Binding a Helical Patch on a BolA Protein

How does a nanobody hold a surface where leucine, alanine and glycine lie among charged side chains? It must cover the nonpolar patch without stranding charges or backbone groups away from water. That is the problem posed by this site on a bacterial BolA family transcriptional regulator. All structures and binding effects here are computed, not measured.

Target: MSEKGPVQREMEGLLSAAFPGASFTLSNDSAKHHGHAGDDGSGESHFSLAIEWAGFAGQSRVARQRAVNKALGDLPGERVHALAIRAKAPGE

Starting nanobody: QLQLVESGGGLVQAGGSMRLSCAASGSITDYIMGWHRQAPGKQRELVAAILNGNTYYDDSVKGRFTISRDNTKNTVYLQMNSLKVEDTAVYYCARRDIGVNGDTYWGQGTQVTVSS

Backbone model:
Amino acid sequence: MSEKGPVQREMEGLLSAAFPGASFTLSNDSAKHHGHAGDDGSGESHFSLAIEWAGFAGQSRVARQRAVNKALGDLPGERVHALAIRAKAPGE
Amino acid sequence: QLQLVESGGGLVQAGGSMRLSCAASGSITDYIMGWHRQAPGKQRELVAAILNGNTYYDDSVKGRFTISRDNTKNTVYLQMNSLKVEDTAVYYCARRDIGVNGDTYWGQGTQVTVSS
């Protein structure tokens, strides 16, 4: 049984709206992160995103990361201490 | 600065319907617009989001709520049908802006109270 907190649900909703048809996995790494897991007490401080989206075709790695950060607004840096992003187009 | 003003909240019987509006003082085109809610004692949660016709709904409202927008009026709507007591909350409109520091702009909120 997967228990997603409100921060994860918000991020997944924003990604779904911004990247229609994308396949993505957002993983909560907060409990698995030695030494720093739960340092703000939220249990939602560290995440990994793997996202595959046809719209990324032809975009640089930097442009793809900027698009993800635009969709998430101020969540990275405010509520989420670390977000690892792997963004690719189909066939990469 | 961008201002968001919610309206349309109030008291409604369970099973009833209500439409919320969010008037923006600037463009909403190409921004993610969202409705969030916060019930007493709970964290604010995303209810629905829309970008260029693409929509997201939280599982708790899927099939009952519809987000829409009118870009010519810079207005976002939330149509709420089959309302339940657990939908009682302050509802906030938000625009995700990646400008300086990736700020989110929030409205002041409108109260929705669903009575049995």
């Amino acid at each position: 049984m997967s228990e997603k907190g409100p921060v994860q649900r918000e991020m997944e909703g924003l990604l779904s709206a911004a990247f229609p048809g994308a396949s993505f996995t957002l993983s909560n790494d907060s409990a698995k992160h030695h030494g720093h897991a739960g340092d703000d007490g939220s249990g939602e401080s560290h995440f990994s995103l793997a996202i595959e989206w046809a719209g990324f075709a032809g975009q640089s790695r930097v442009a793809r990361q900027r698009a993800v950060n635009k969709a998430l607004g101020d969540l990275p840096g405010e509520r989420v201490h670390a977000l690892a992003i792997r963004a690719k187009a189909p066939g990469e | 600065q961008l201002q968001l003003v919610e309206s349309g909240g109030g008291l409604v019987q369970a099973g009833g319907s209500m439409r919320l509006s969010c008037a923006a003082s600037g463009s909403i085109t190409d921004y993610i617009m969202g409705w969030h809610r916060q019930a007493p004692g709970k964290q604010r949660e995303l209810v629905a989001a829309i970008l260029n016709g693409n929509t997201y709904y939280d599982d708790s409202v899927k099939g009952r709520f519809t987000i829409s927008r009118d870009n010519t009026k810079n207005t976002v709507y939330l149509q709420m049908n089959s309302l339940k007591v657990e939908d009682t909350a302050v509802y906030y409109c938000a625009r995700r802006d990646i400008g300086v520091n990736g700020d989110t702009y929030w409205g002041q909120g409108t109260q929705v109270t669903v009575s049995s």

Numbering is sequential along each chain rather than by antibody convention. All mutations are in the binder, and each variant is built on and compared with the best design so far.

How would you classify L51M with N101Y: affinity-enhancing, affinity-reducing or neutral? Prediction: affinity-reducing. In CDR2, L51 covers target A17 and A18, a natural nonpolar match, while N101 in CDR3 grazes target D74. The variant cannot be placed reliably, so its new contacts are unknown.

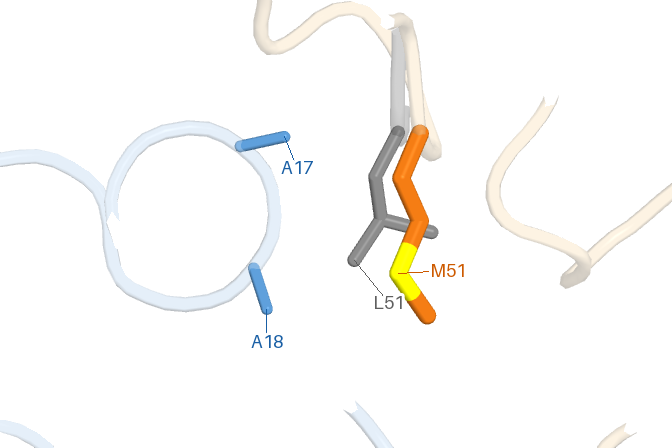
L51M beside target A17 and A18, with the old side chain gray, the new orange and target residues blue. The close-ups each come from a single predicted structure, whose polar contacts are dashed; the text counts only contacts that most of the models share.

A basic question: what do N101S and D103E do to affinity? Prediction: they leave it about the same. Both CDR3 positions initially just brush target D74. The longer E103 still does, and S101 has no lasting contact, suggesting that little is at stake. The starting design stays.

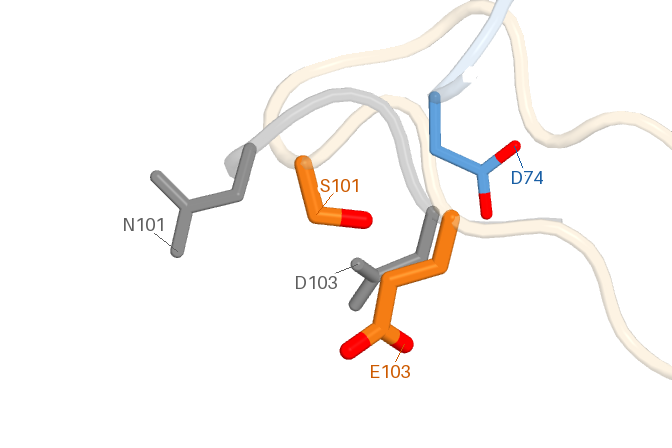
D103E and N101S near target D74.

What's the likely effect of N54D with N101T? Prediction: likely a loss in binding. N54 in CDR2 rests against target P20, and N101 skims target D74. Aspartate may put a charge beside a proline that cannot compensate it, but no dependable model of the complex confirms this.

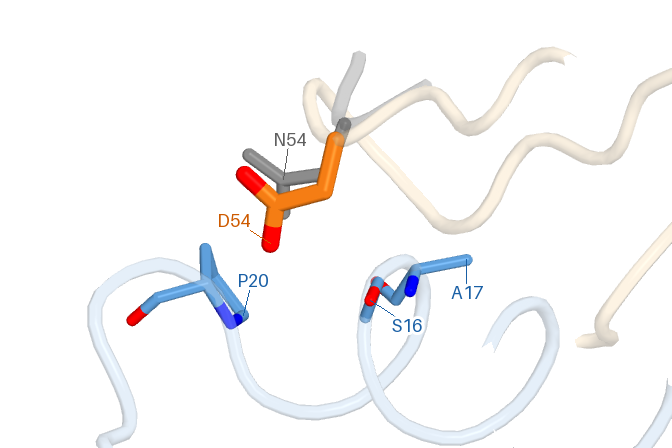
N54D overlaid on the earlier pose, near target S16, A17 and P20.

Weaker or stronger: the binder with N54W and T104Q? Prediction: weaker. Tryptophan adds bulk where N54 meets target P20, and glutamine lengthens a CDR3 residue that hydrogen-bonds to target D74. Either could spoil the fit, though the variant's placement is uncertain.

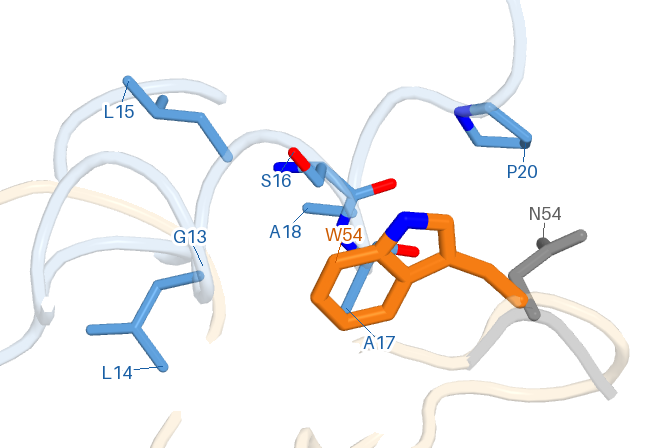
N54W overlaid on the earlier pose, near target G13 through A18 and P20.

Is V100G with D103R affinity-enhancing, affinity-reducing or neutral? Prediction: affinity-enhancing. In CDR3, neither V100 nor G100 touches the target steadily, and R103, like D103, only grazes target D74. Contacts do not explain the gain, although replacing a negative charge with a positive one near that aspartate may help. Both mutations are carried forward.

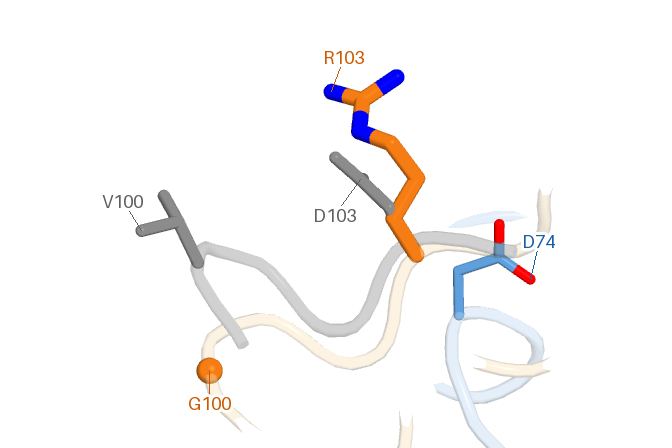
V100G and D103R near target D74.

What do I32Q and R96F do to affinity? Prediction: they reduce it. In CDR1, I32 contacts target L14 and A71, and Q32 hydrogen-bonds to their backbones. In CDR3, F96 keeps arginine's contact with target L14 and reaches G73, but gives up the salt bridge to target E10. Framework H36 gains a hydrogen bond to that glutamate, perhaps a poor substitute for an opposite charge.

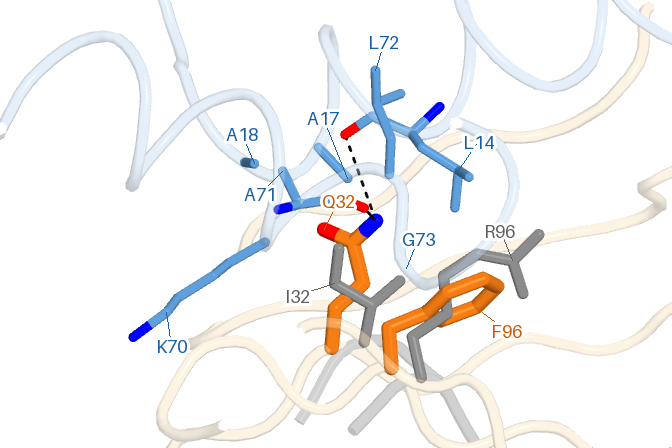
R96F and I32Q among target L14, A71 and G73.

What should we expect from L51I with T104N? Prediction: likely a large loss in binding. L51 lies against target A18, and T104 hydrogen-bonds to target D74. Both swaps preserve general chemistry, hinting that shape matters at one or both positions, but no trustworthy pose emerges.

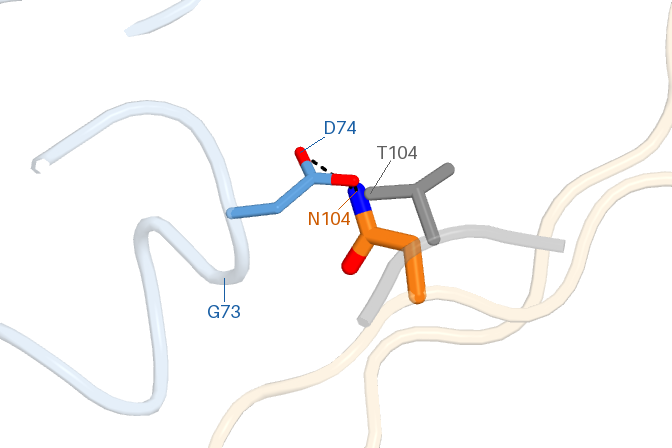
T104N beside target G73 and D74.

Is the binder weaker or stronger with I98D and T104H? Prediction: weaker. H104 retains hydrogen bonding to target D74 and adds packing, while D98 in CDR3 still meets target K70, though without a salt bridge. The contacts show no clear loss; possibly lysine's hydrocarbon stem prefers a nonpolar neighbor.

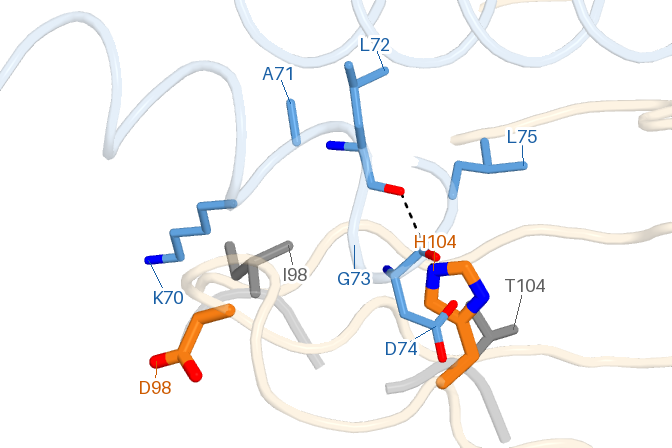
T104H and I98D near target K70 and D74.

Where does Y56S with I98M belong: affinity-enhancing, affinity-reducing or neutral? Prediction: affinity-enhancing. In CDR2, Y56 simply leans on target G13, whereas S56 also hydrogen-bonds to its backbone. Glycine leaves its main chain accessible, which plausibly suits a short hydroxyl side chain. M98 preserves isoleucine's contact with target K70. Both mutations are kept, their separate contributions unknown.

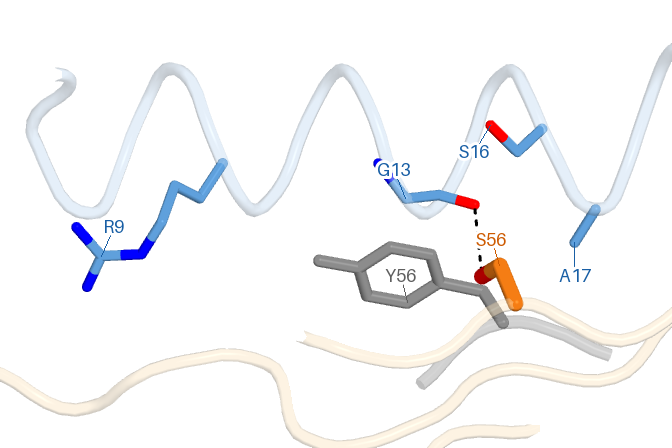
Y56S near target R9, G13, S16 and A17.

What happens to affinity with I32M and G99D? Prediction: it rises. I32 touches target A71, while the longer, flexible M32 settles across target L14, A17 and A18, probably covering the nonpolar patch better. In CDR3, G99 grazes target K70 and D99 has no stable partner, although its charge could still contribute. Both join the best design so far.

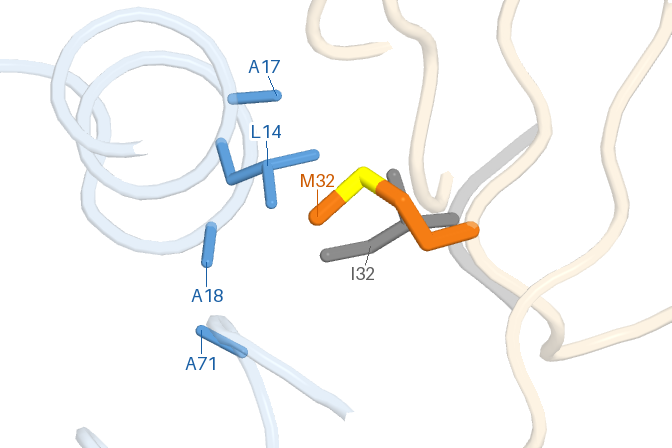
I32M among target L14, A17, A18 and A71.

What's the likely effect of S56Y with M98I? Prediction: likely a large loss in binding. I98 still meets target K70, and binder L51 gains target A17. Tyrosine stays against target G13 but lacks serine's backbone hydrogen bond, a plausible cause that this paired change cannot isolate.

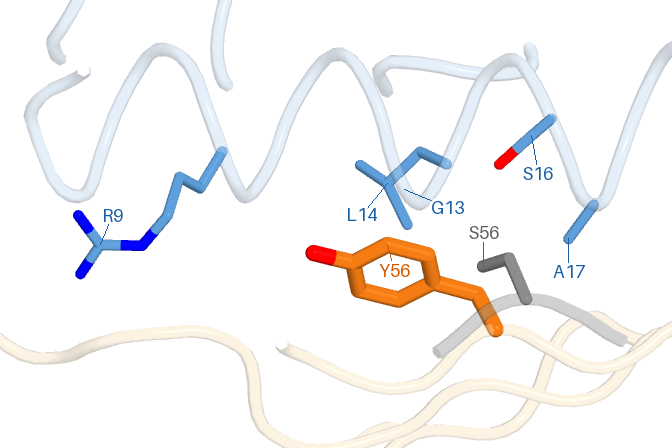
S56Y near target R9, G13 and A17.

Weaker or stronger with M32I and R96T? Prediction: much weaker. M32 spans target L14, A17 and A18, and R96 pairs with target E10. The shorter replacements may lack the reach, and threonine lacks the charge, but the variant's pose is too uncertain to tell.

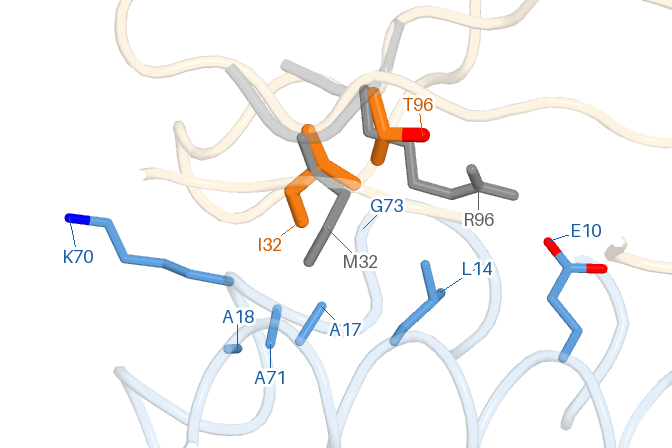
M32I and R96T overlaid on the earlier pose, near target E10, L14, A17 and A18.

Would you call A49L with L51F affinity-enhancing, affinity-reducing or neutral? Prediction: strongly affinity-reducing. In CDR2, L49 presses against target G13, L14 and A17, which alanine scarcely reaches, and F51 adds target A17 to leucine's contact with A18. Yet binder N54 loses target A17, and T104 loses its hydrogen bonds to target D74. The added bulk may shift the binder, trading distant bonds for local packing.

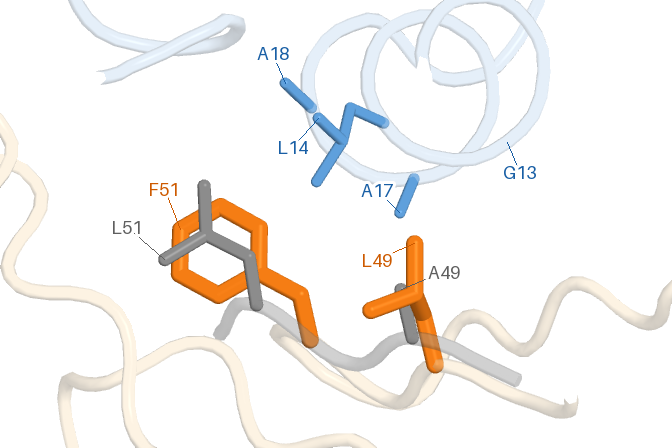
A49L and L51F beside target G13, L14, A17 and A18.

And what do M32I and S56Y do to affinity? Prediction: they reduce it sharply. Position 32 exchanges target L14, A17 and A18 for A71. Y56 touches target G13 and S16 but forfeits the backbone hydrogen bond. Binder L51 gains target A17, apparently too little compensation.

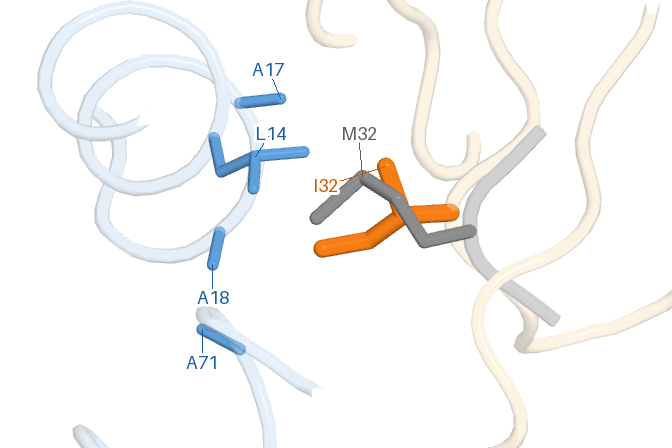
M32I among target L14, A17, A18 and A71.

What is likely to follow from S56Y with R96T? Prediction: likely a loss in binding. The hydrogen bond to target G13 and salt bridge to target E10 disappear, and T96 only skims target K70, A71 and G73. CDR3 seems to shift: M98 moves from target K70 to A71, and G102 and T104 lose hydrogen bonds to target D74. Framework R44 also approaches the like charge of target R79.

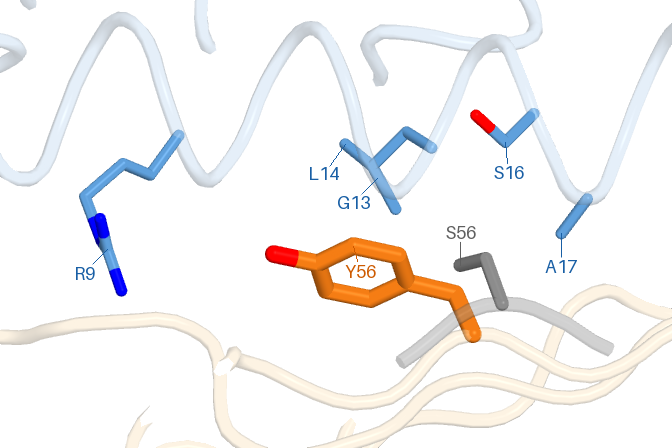
S56Y beside target G13, L14 and S16.

Does R96T with D99G make the binder weaker or stronger? Prediction: much weaker. R96 engages target E10 and L14, whereas D99 has no persistent contact, making the lost arginine the likelier cause. With two mutations and no reliable pose, that remains an inference.

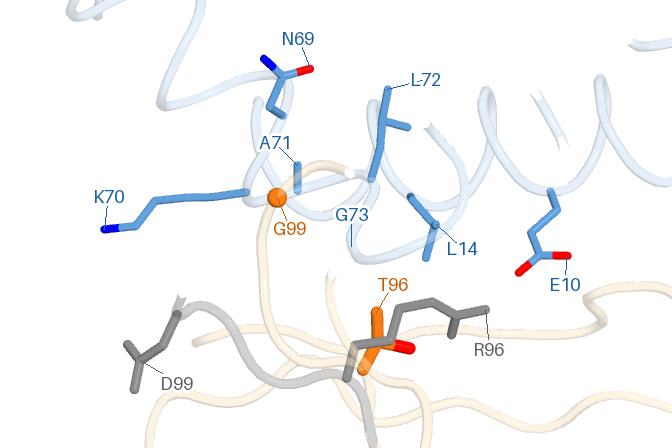
R96T and D99G overlaid on the earlier pose, near target E10, L14 and K70.

The best design overall carries I32M, Y56S, I98M, G99D, V100G and D103R. It is predicted to bind far better than the start, with moderate confidence in the modelled interface.

Final nanobody: QLQLVESGGGLVQAGGSMRLSCAASGSITDYMMGWHRQAPGKQRELVAAILNGNTSYDDSVKGRFTISRDNTKNTVYLQMNSLKVEDTAVYYCARRDMDGNGRTYWGQGTQVTVSS

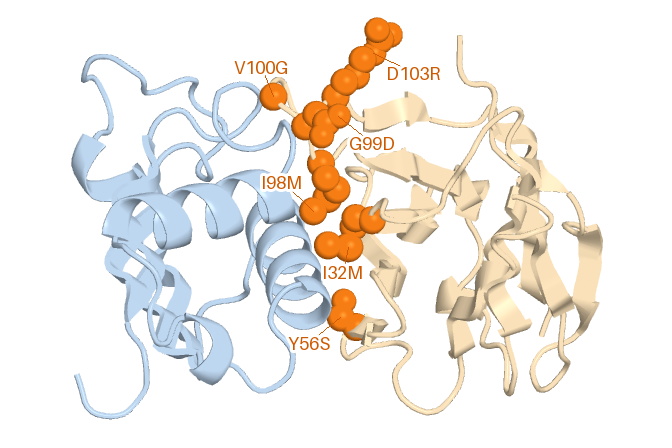
The final complex, target pale blue and binder pale orange, with side chains that differ from the start as orange spheres.

So what does this target want? The predictions favor fitted nonpolar side chains: M32 across target L14, A17 and A18, L51 against target A18, and M98 along target K70. They favor small polar residues nearby, with S56 bonding to the backbone of target G13, N54 beside target A17 and P20, and T104 joining the G102 backbone in holding target D74. Opposite charges complete the modelled interface: R96 pairs with target E10, and E45 and D58 with target R9, although those two acids go untested.

The predictions discourage an uncharged residue at binder position 96, tyrosine at 56, and added bulk at 49 and 51 together, and no variant replacing L51, N54 or T104 holds its ground. Because the mutations come in pairs, each single-position preference is an inference. Above all, the models caution against extra packing that costs a salt bridge or established hydrogen bonds.